Client: Which surface does the binder cover on this bacterial PPOX class F420-dependent enzyme?

Target: MGTNQRNLVRMSAAEVEAYLAVHRAATMATLCPDGLIHQVAMYFAWFDGAVHMLSKAKAQKVANLRRDSRCSIHVESGERYEELAGVNLAGRAELFDDEEMLWRIGKKMNERQQGTAWHESRRAGVAAALRNRVGICVRPERIVSWDHSKLPQRSDPAG

Starting binder: SKEEIRKIEDKIADLEKKFAKAKMKGEEVSEEDIKEAANLLLEWGEKTFEDPKELADYLEHLDLTPEGVINYFVNGAKLMDLEEILN

Predicted structure:
Amino acid sequence: MGTNQRNLVRMSAAEVEAYLAVHRAATMATLCPDGLIHQVAMYFAWFDGAVHMLSKAKAQKVANLRRDSRCSIHVESGERYEELAGVNLAGRAELFDDEEMLWRIGKKMNERQQGTAWHESRRAGVAAALRNRVGICVRPERIVSWDHSKLPQRSDPAG
Amino acid sequence: SKEEIRKIEDKIADLEKKFAKAKMKGEEVSEEDIKEAANLLLEWGEKTFEDPKELADYLEHLDLTPEGVINYFVNGAKLMDLEEILN
């Protein structure tokens, strides 16, 4: 597999934005004190050029990020080779517990789960979900992407 | 009061986890839990909105059918950690 084939499947910046805008779950990797990797499935919202997540304040991933902010976030989809797509980003997490920012993240995540714009009728459920949370914001420093639908289509096997 | 609202929100969060867990397991949510969930949304609105027009607008945008309530709570749970829902 040559460099040209990897370039063929790479997403443009606009395509990465669109991909992350419609996906809701990712795997996040953080560093444990002993240097081993901790991974966890997370719901997220992509906005303002960053991945945003909410976590219980006492979770292992938060303890890891307070010590070492480096992390990786991986989003992928597809089962068949020609359908495989994904985005992996590496960056440094910023943690916050500011109520205004927590609500901004909660509203954005709610909109993505509902498929509709925010309405105040949803406030009760989001308020409940935000209790005892820390916000996580990761701006990509490096992005790797692939979209195999960009590969040439074949109707018959070669040979 | 804020304390009363927070107690309602705690109960909402508990049912959000319960509904999400049932959905993940392919299990039905009990009619009793659906009724409790709907009542919590009504109680929350009554405690939160002093202006009758705001309360009416809130209520008009709630889908309190069983499916509507289940969807409301399952979607709220999707802000939580997956580990939290499963444990």
């Amino acid at each position: 597999m040559g460099t040209n084939q990897r370039n063929l499947v790479r997403m443009s910046a606009a395509e990465v934005e669109a991909y992350l805008a419609v996906h809701r779950a990712a795997t996040m990797a953080t560093l444990c004190p002993d240097g081993l990797i901790h991974q966890v499935a997370m719901y997220f919202a992509w906005f303002d050029g960053a991945v945003h997540m909410l976590s219980k304040a006492k979770a292992q991933k938060v303890a890891n990020l307070r010590r070492d902010s480096r992390c990786s976030i991986h989003v992928e989809s597809g089962e068949r080779y020609e359908e495989l797509a994904g985005v992996n980003l590496a960056g440094r997490a910023e943690l916050f517990d500011d109520e205004e920012m927590l609500w901004r993240i909660g509203k954005k995540m709610n909109e993505r789960q509902q498929g509709t714009a925010w309405h105040e009728s949803r406030r009760a459920g989001v308020a409940a979900a935000l209790r005892n949370r820390v916000g996580i914001c990761v701006r990509p420093e490096r992005i790797v992407s692939w979209d195999h639908s960009k590969l040439p289509q074949r109707s018959d096997p070669a040979g | 009061s804020k304390e009363e609202i927070r107690k309602i929100e705690d109960k909402i969060a508990d049912l959000e986890k319960k509904f999400a867990k049932a959905k993940m397991k392919g299990e039905e949510v009990s009619e009793e839990d659906i009724k409790e969930a709907a009542n919590l949304l009504l109680e929350w609105g009554e405690k939160t909105f002093e202006d009758p027009k705001e309360l009416a607008d809130y209520l008009e945008h709630l889908d309190l059918t069983p499916e509507g309530v289940i969807n409301y709570f399952v979607n709220g749970a999707k802000l939580m950690d997956l580990e939290e829902i499963l444990n």

Consultant: Mainly a helical patch spanning target G106 to L130, plus neighboring strands and loops. Every structure and binding effect here is computed, with no binder made or assayed. Each trial alters the template, the best design so far.

Client: The first trial combines A13E and M80F. Binder A13 rests on target A128, and M80 on target A129.

Consultant: The pair is predicted to destabilize the complex greatly. E13 forms a salt bridge with target K56, and F80 reaches target L54, M109, A129 and R133, but binder contacts with target G125 and H119 disappear. Either substitution could be responsible.

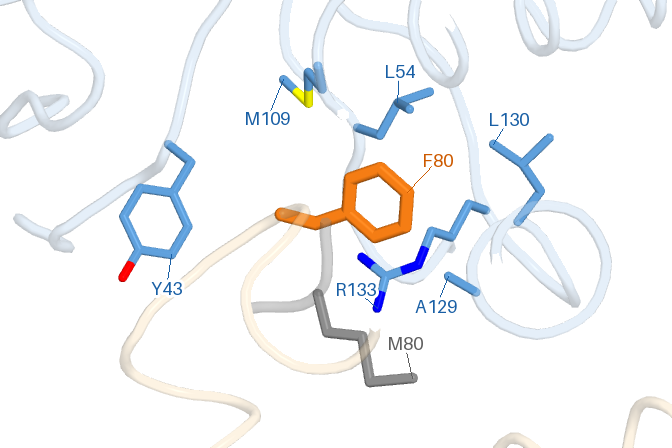
M80F near target L54, M109, A129 and R133, with the old side chain gray, the new orange and target residues blue. These views use one predicted model apiece and draw its polar contacts as dashes; a bond that most other predictions lack is treated as absent in the text.

Client: What about Y72L with D81L? Y72 hydrogen-bonds to the backbone of target S121, R122 and G125, while D81 pairs with target K61.

Consultant: Strong destabilization is predicted. L81 meets target M42, but L72 only grazes its former partners. Leucine supplies neither tyrosine's hydroxyl nor aspartate's charge, and both losses may matter.

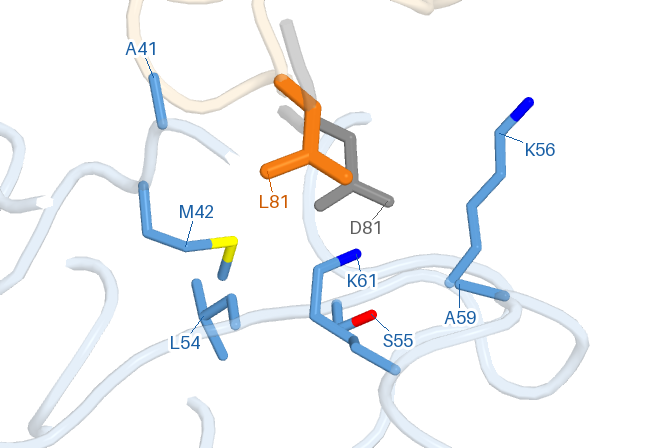
D81L near target M42 and K61.

Client: And I12F with D81S? I12 lies against target A128, and D81 has its K61 salt bridge.

Consultant: These are also expected to destabilize the complex sharply. F12 shifts to target A124 and G125, and S81 finds no lasting partner. The bulky ring or the missing charge could explain it.

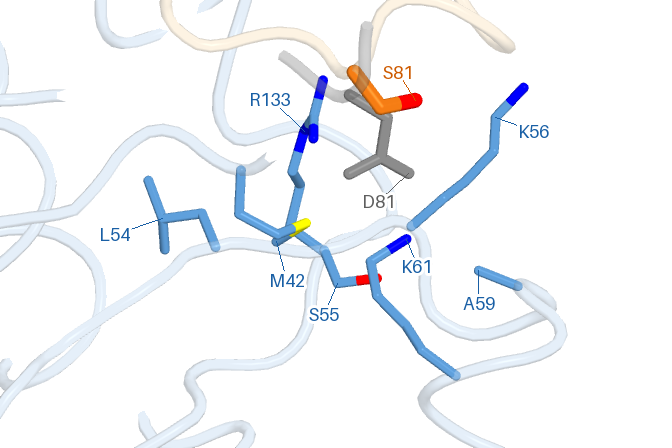
D81S near target K56, K61 and R133.

Client: Next come E9R and H61F. E9 touches target A127 and A128; binder H61 hydrogen-bonds to target H119.

Consultant: They are predicted to be highly destabilizing, with no reliable placement of the binder. Charge reversal or losing histidine's hydrogen bond are possible causes.

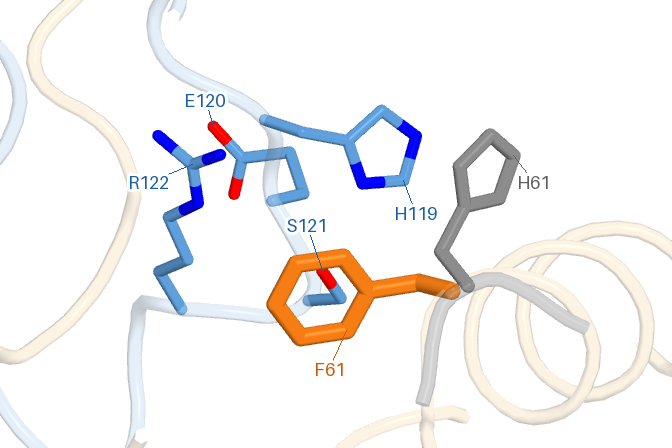
H61F overlaid on the template's pose, near target H119.

Client: How do E16D and L62Y fare? E16 sits against target G125, and L62 brushes target S121.

Consultant: The prediction is severe destabilization. The binding arrangement is uncertain, so contacts cannot explain it.

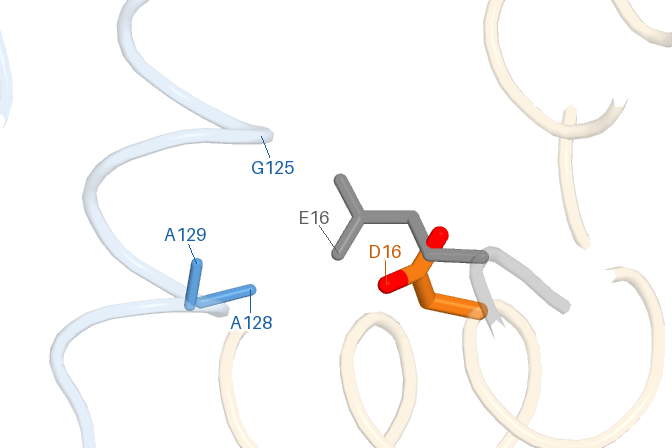
E16D near target G125, A128 and A129.

Client: What of E16Q with L82P? E16 touches target G125, and L82 target A41.

Consultant: Together they are predicted to stabilize the complex, and become the template. Q16 hydrogen-bonds to the backbone of G125, while P82 lies across target A41, M42 and Y43. An amide can donate a hydrogen bond where a carboxylate cannot, and proline may steady the loop, though their shares are unknown.

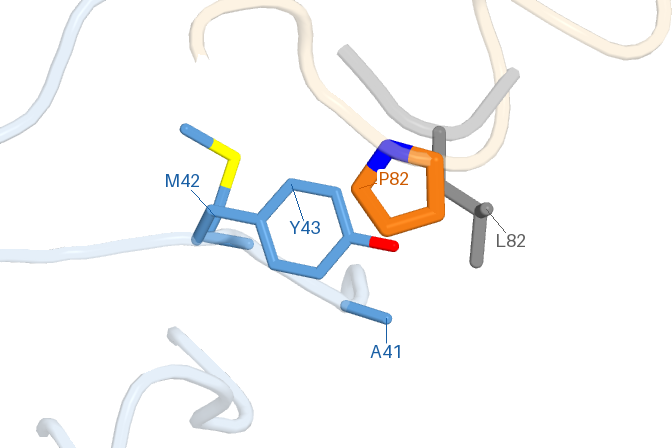
L82P near target A41, M42 and Y43.

Client: Now I12M and M80F, where the existing residues contact target A128 and A129, respectively.

Consultant: This pair is expected to stabilize the complex, and both carry forward. M12 spans target A124 and A128, and F80 meets target A129 and R133. Flexible methionine may suit the shallow alanine surface, and the ring may add packing, but neither is isolated.

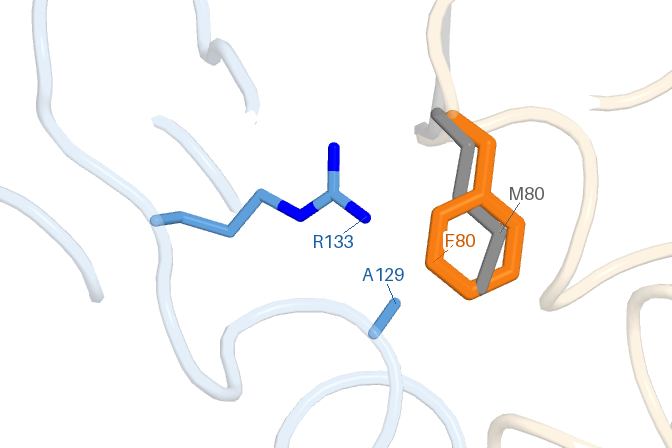
M80F near target A129 and R133.

Client: What does R6E do? R6 lies against target R131, which shares its positive charge.

Consultant: Predicted stability is essentially unchanged, so R6 stays. E6 gains a salt bridge with R131, perhaps worth little because water competes for exposed charges.

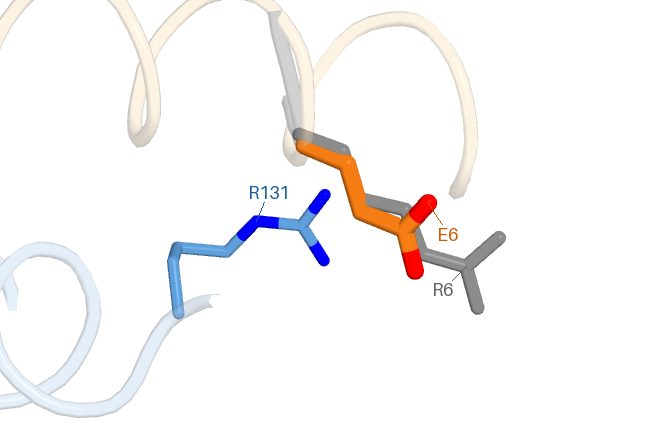
R6E beside target R131.

Client: And A13E alone? In this template, A13 only skims target A128.

Consultant: It is predicted to destabilize the complex greatly. E13 again pairs with target K56, but binder Y72 loses its hydrogen bond to target S121. A larger, charged residue probably disturbs the binder's seating, which could also account for the first trial.

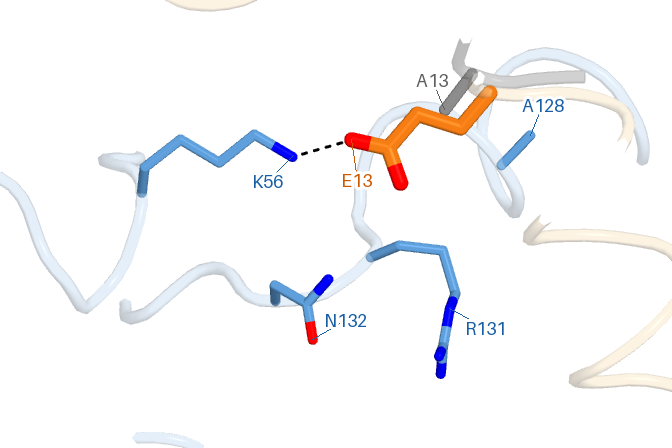
A13E near target K56 and A128.

Client: What about E60K? E60 has no consistent target partner.

Consultant: It is predicted to leave the complex about as stable, and is not kept. K60 also lacks a partner, so charge here seems unimportant.

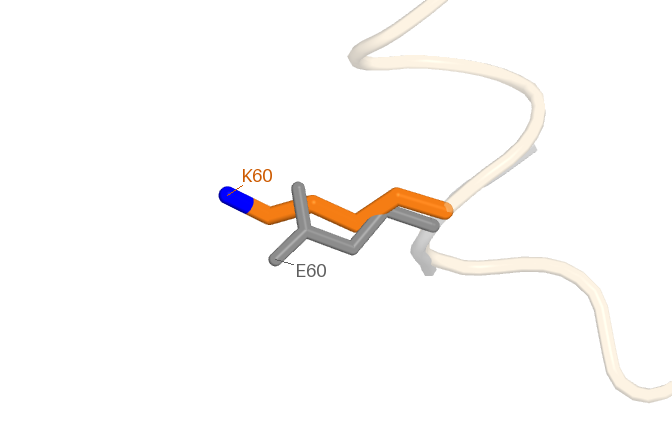
E60K, with no target residue near enough to draw.

Client: Consider Y72W with E83K. Y72 hydrogen-bonds to the backbone of target S121 and G125, and E83 now pairs with target K61.

Consultant: A large destabilization is predicted. W72 still lies against target S121, R122 and G125, without those hydrogen bonds, and K83 merely grazes target A41. As with leucine, the missing hydroxyl is a suspect, but so is the broken salt bridge.

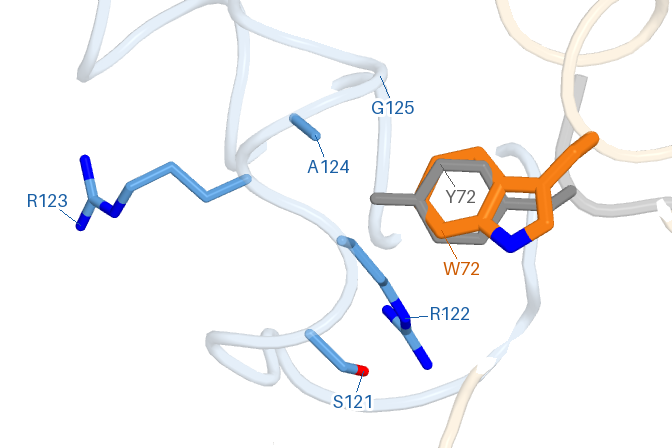
Y72W near target S121, R122 and G125.

Client: Next, E9Y and F80W. E9 contacts target A127, A128 and R131; F80 contacts target A129 and R133.

Consultant: They are expected to destabilize the complex heavily, and no dependable pose emerges. Either larger ring might crowd the interface.

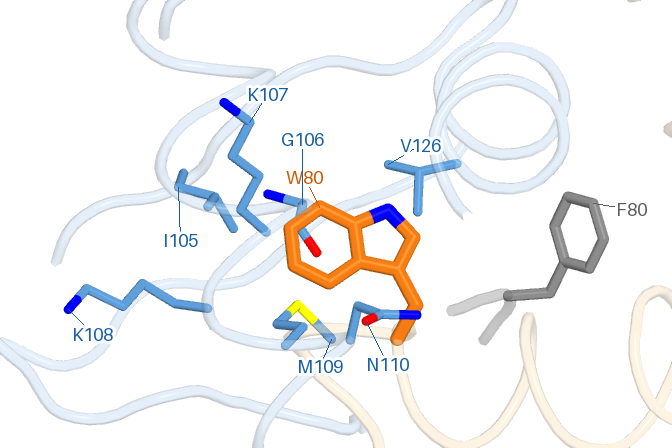
F80W overlaid on the template's pose, near target G106, M109 and V126.

Client: And Q16K with E84K? Q16 hydrogen-bonds to target G125, and E84 pairs with target R133.

Consultant: Predicted stability falls steeply, with the binder's position unresolved. Added positive charge may be unwelcome near the target's arginines and lysines.

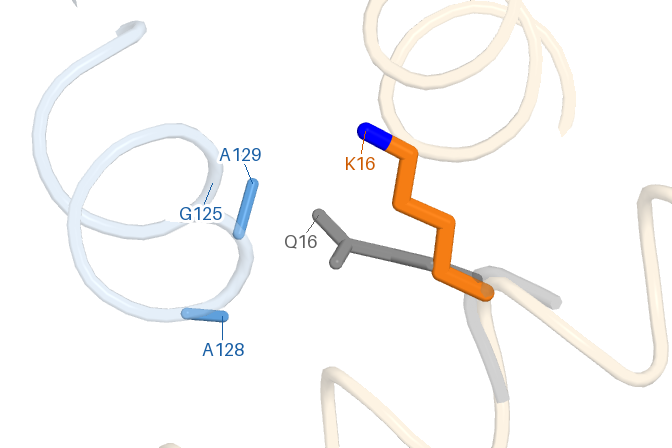
Q16K overlaid on the template's pose, near target G125, A128 and A129.

Client: How about E9D and K78R? E9 touches target A127, A128 and R131, and K78 touches target Q113.

Consultant: Both preserve charge, yet together they are predicted to destabilize the complex greatly. D9 only brushes A127 and R131, and R78 only brushes target R24, Y43 and Q113. Side-chain length and shape may matter at either position.

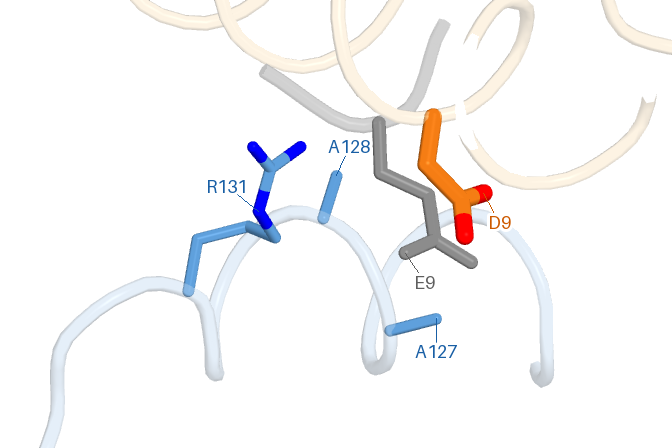
E9D near target A127, A128 and R131.

Client: What happens with E84P? E84 forms that salt bridge with target R133.

Consultant: It is predicted to stabilize the complex and joins the template. P84 has no steady target contact, but binder D57 gains a hydrogen bond to target H119, and binder N75 a backbone hydrogen bond with target Q113. Those also appear in the preceding trial, so they are an incomplete explanation. Proline may help by restraining the loop.

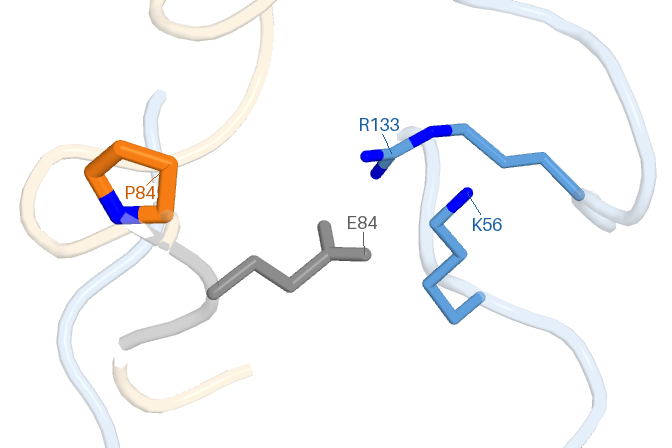
E84P near target K56 and R133.

Client: And W44Y? W44 rests on target R123 and A124.

Consultant: Little change in stability is predicted, so W44 remains. Y44 keeps both partners and adds target A127, suggesting that either aromatic ring serves.

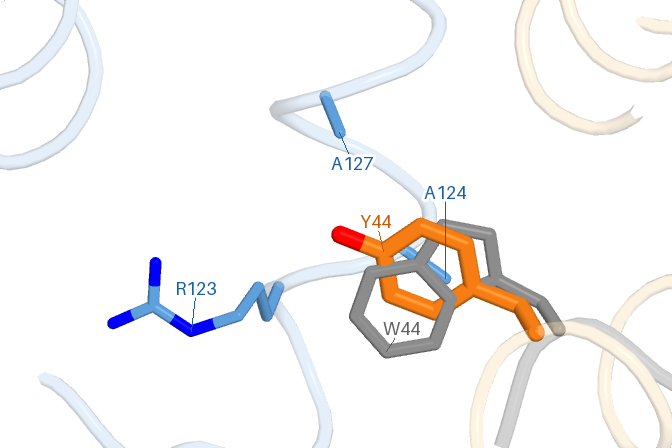
W44Y near target R123, A124 and A127.

Client: What about L79W? L79 nestles among target M109, N110, Q113 and V126.

Consultant: Here the complex is predicted to be much less stable. W79 retains only Q113 and V126, and binder N75 loses its hold on Q113. Tryptophan is probably too bulky to fit as leucine does.

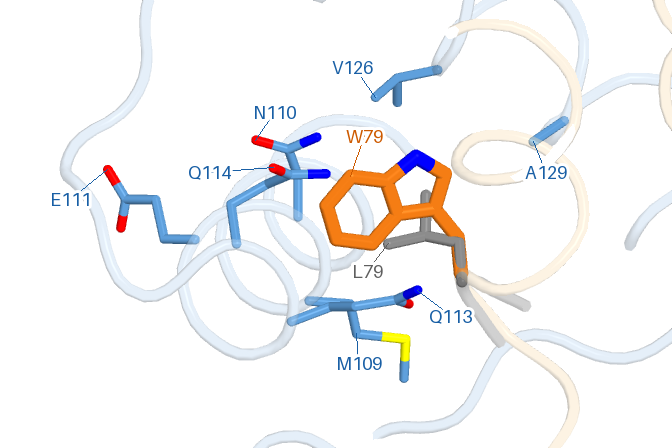
L79W near target M109, N110, Q113 and V126.

Client: And R6M with L79R? R6 touches target R131, and L79 occupies that same hollow.

Consultant: Major destabilization is predicted, without a trustworthy pose. Since position 6 tolerates glutamate, the likelier cause is a long, charged arginine in leucine's partly nonpolar site, though this is not isolated.

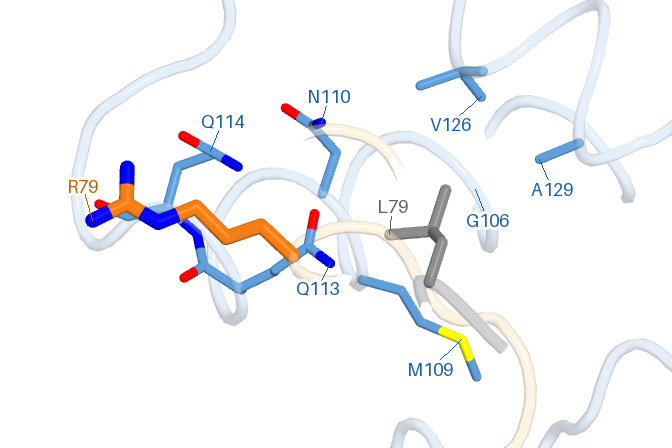
L79R overlaid on the template's pose, near target M109, N110, Q113 and V126.

Client: Which design comes out best overall?

Consultant: The one carrying I12M, E16Q, M80F, L82P and E84P. Its complex is predicted to be far more stable than the starting one, with a confidently modelled interface.

Final binder: SKEEIRKIEDKMADLQKKFAKAKMKGEEVSEEDIKEAANLLLEWGEKTFEDPKELADYLEHLDLTPEGVINYFVNGAKLFDPEPILN

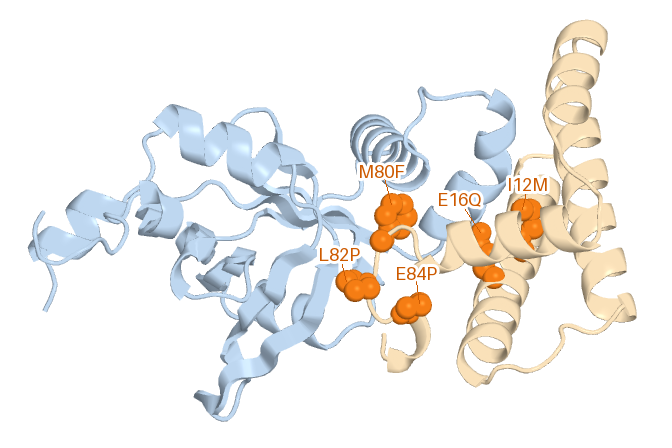
The final complex, with the target pale blue, the binder pale orange and side chains that differ from the start as orange spheres.

Client: So what does this target want from a binder?

Consultant: The predictions favor a closely fitted, largely nonpolar binder loop: L79 against target M109 and V126, F80 among target L54, M109, A129 and R133, and P82 over the A41 to Y43 strand. Proline is favored at 84, and binder D81 ends up paired with target R133.

Along the target's helix, they favor flexible M12, small A13, an aromatic ring at 44, and Q16 and Y72 to hydrogen-bond with backbone around target G125. Binder E9 and D10 meet target R131, while D57 and H61 meet target H119. Many of these preferences rest on paired substitutions or contacts alone.

The clearest things to avoid are glutamate at 13 and tryptophan at 79; replacing E9, Y72 or D81 also looks risky. Charge reversal at 6 or 60 makes little predicted difference, and a new salt bridge is no substitute for fit.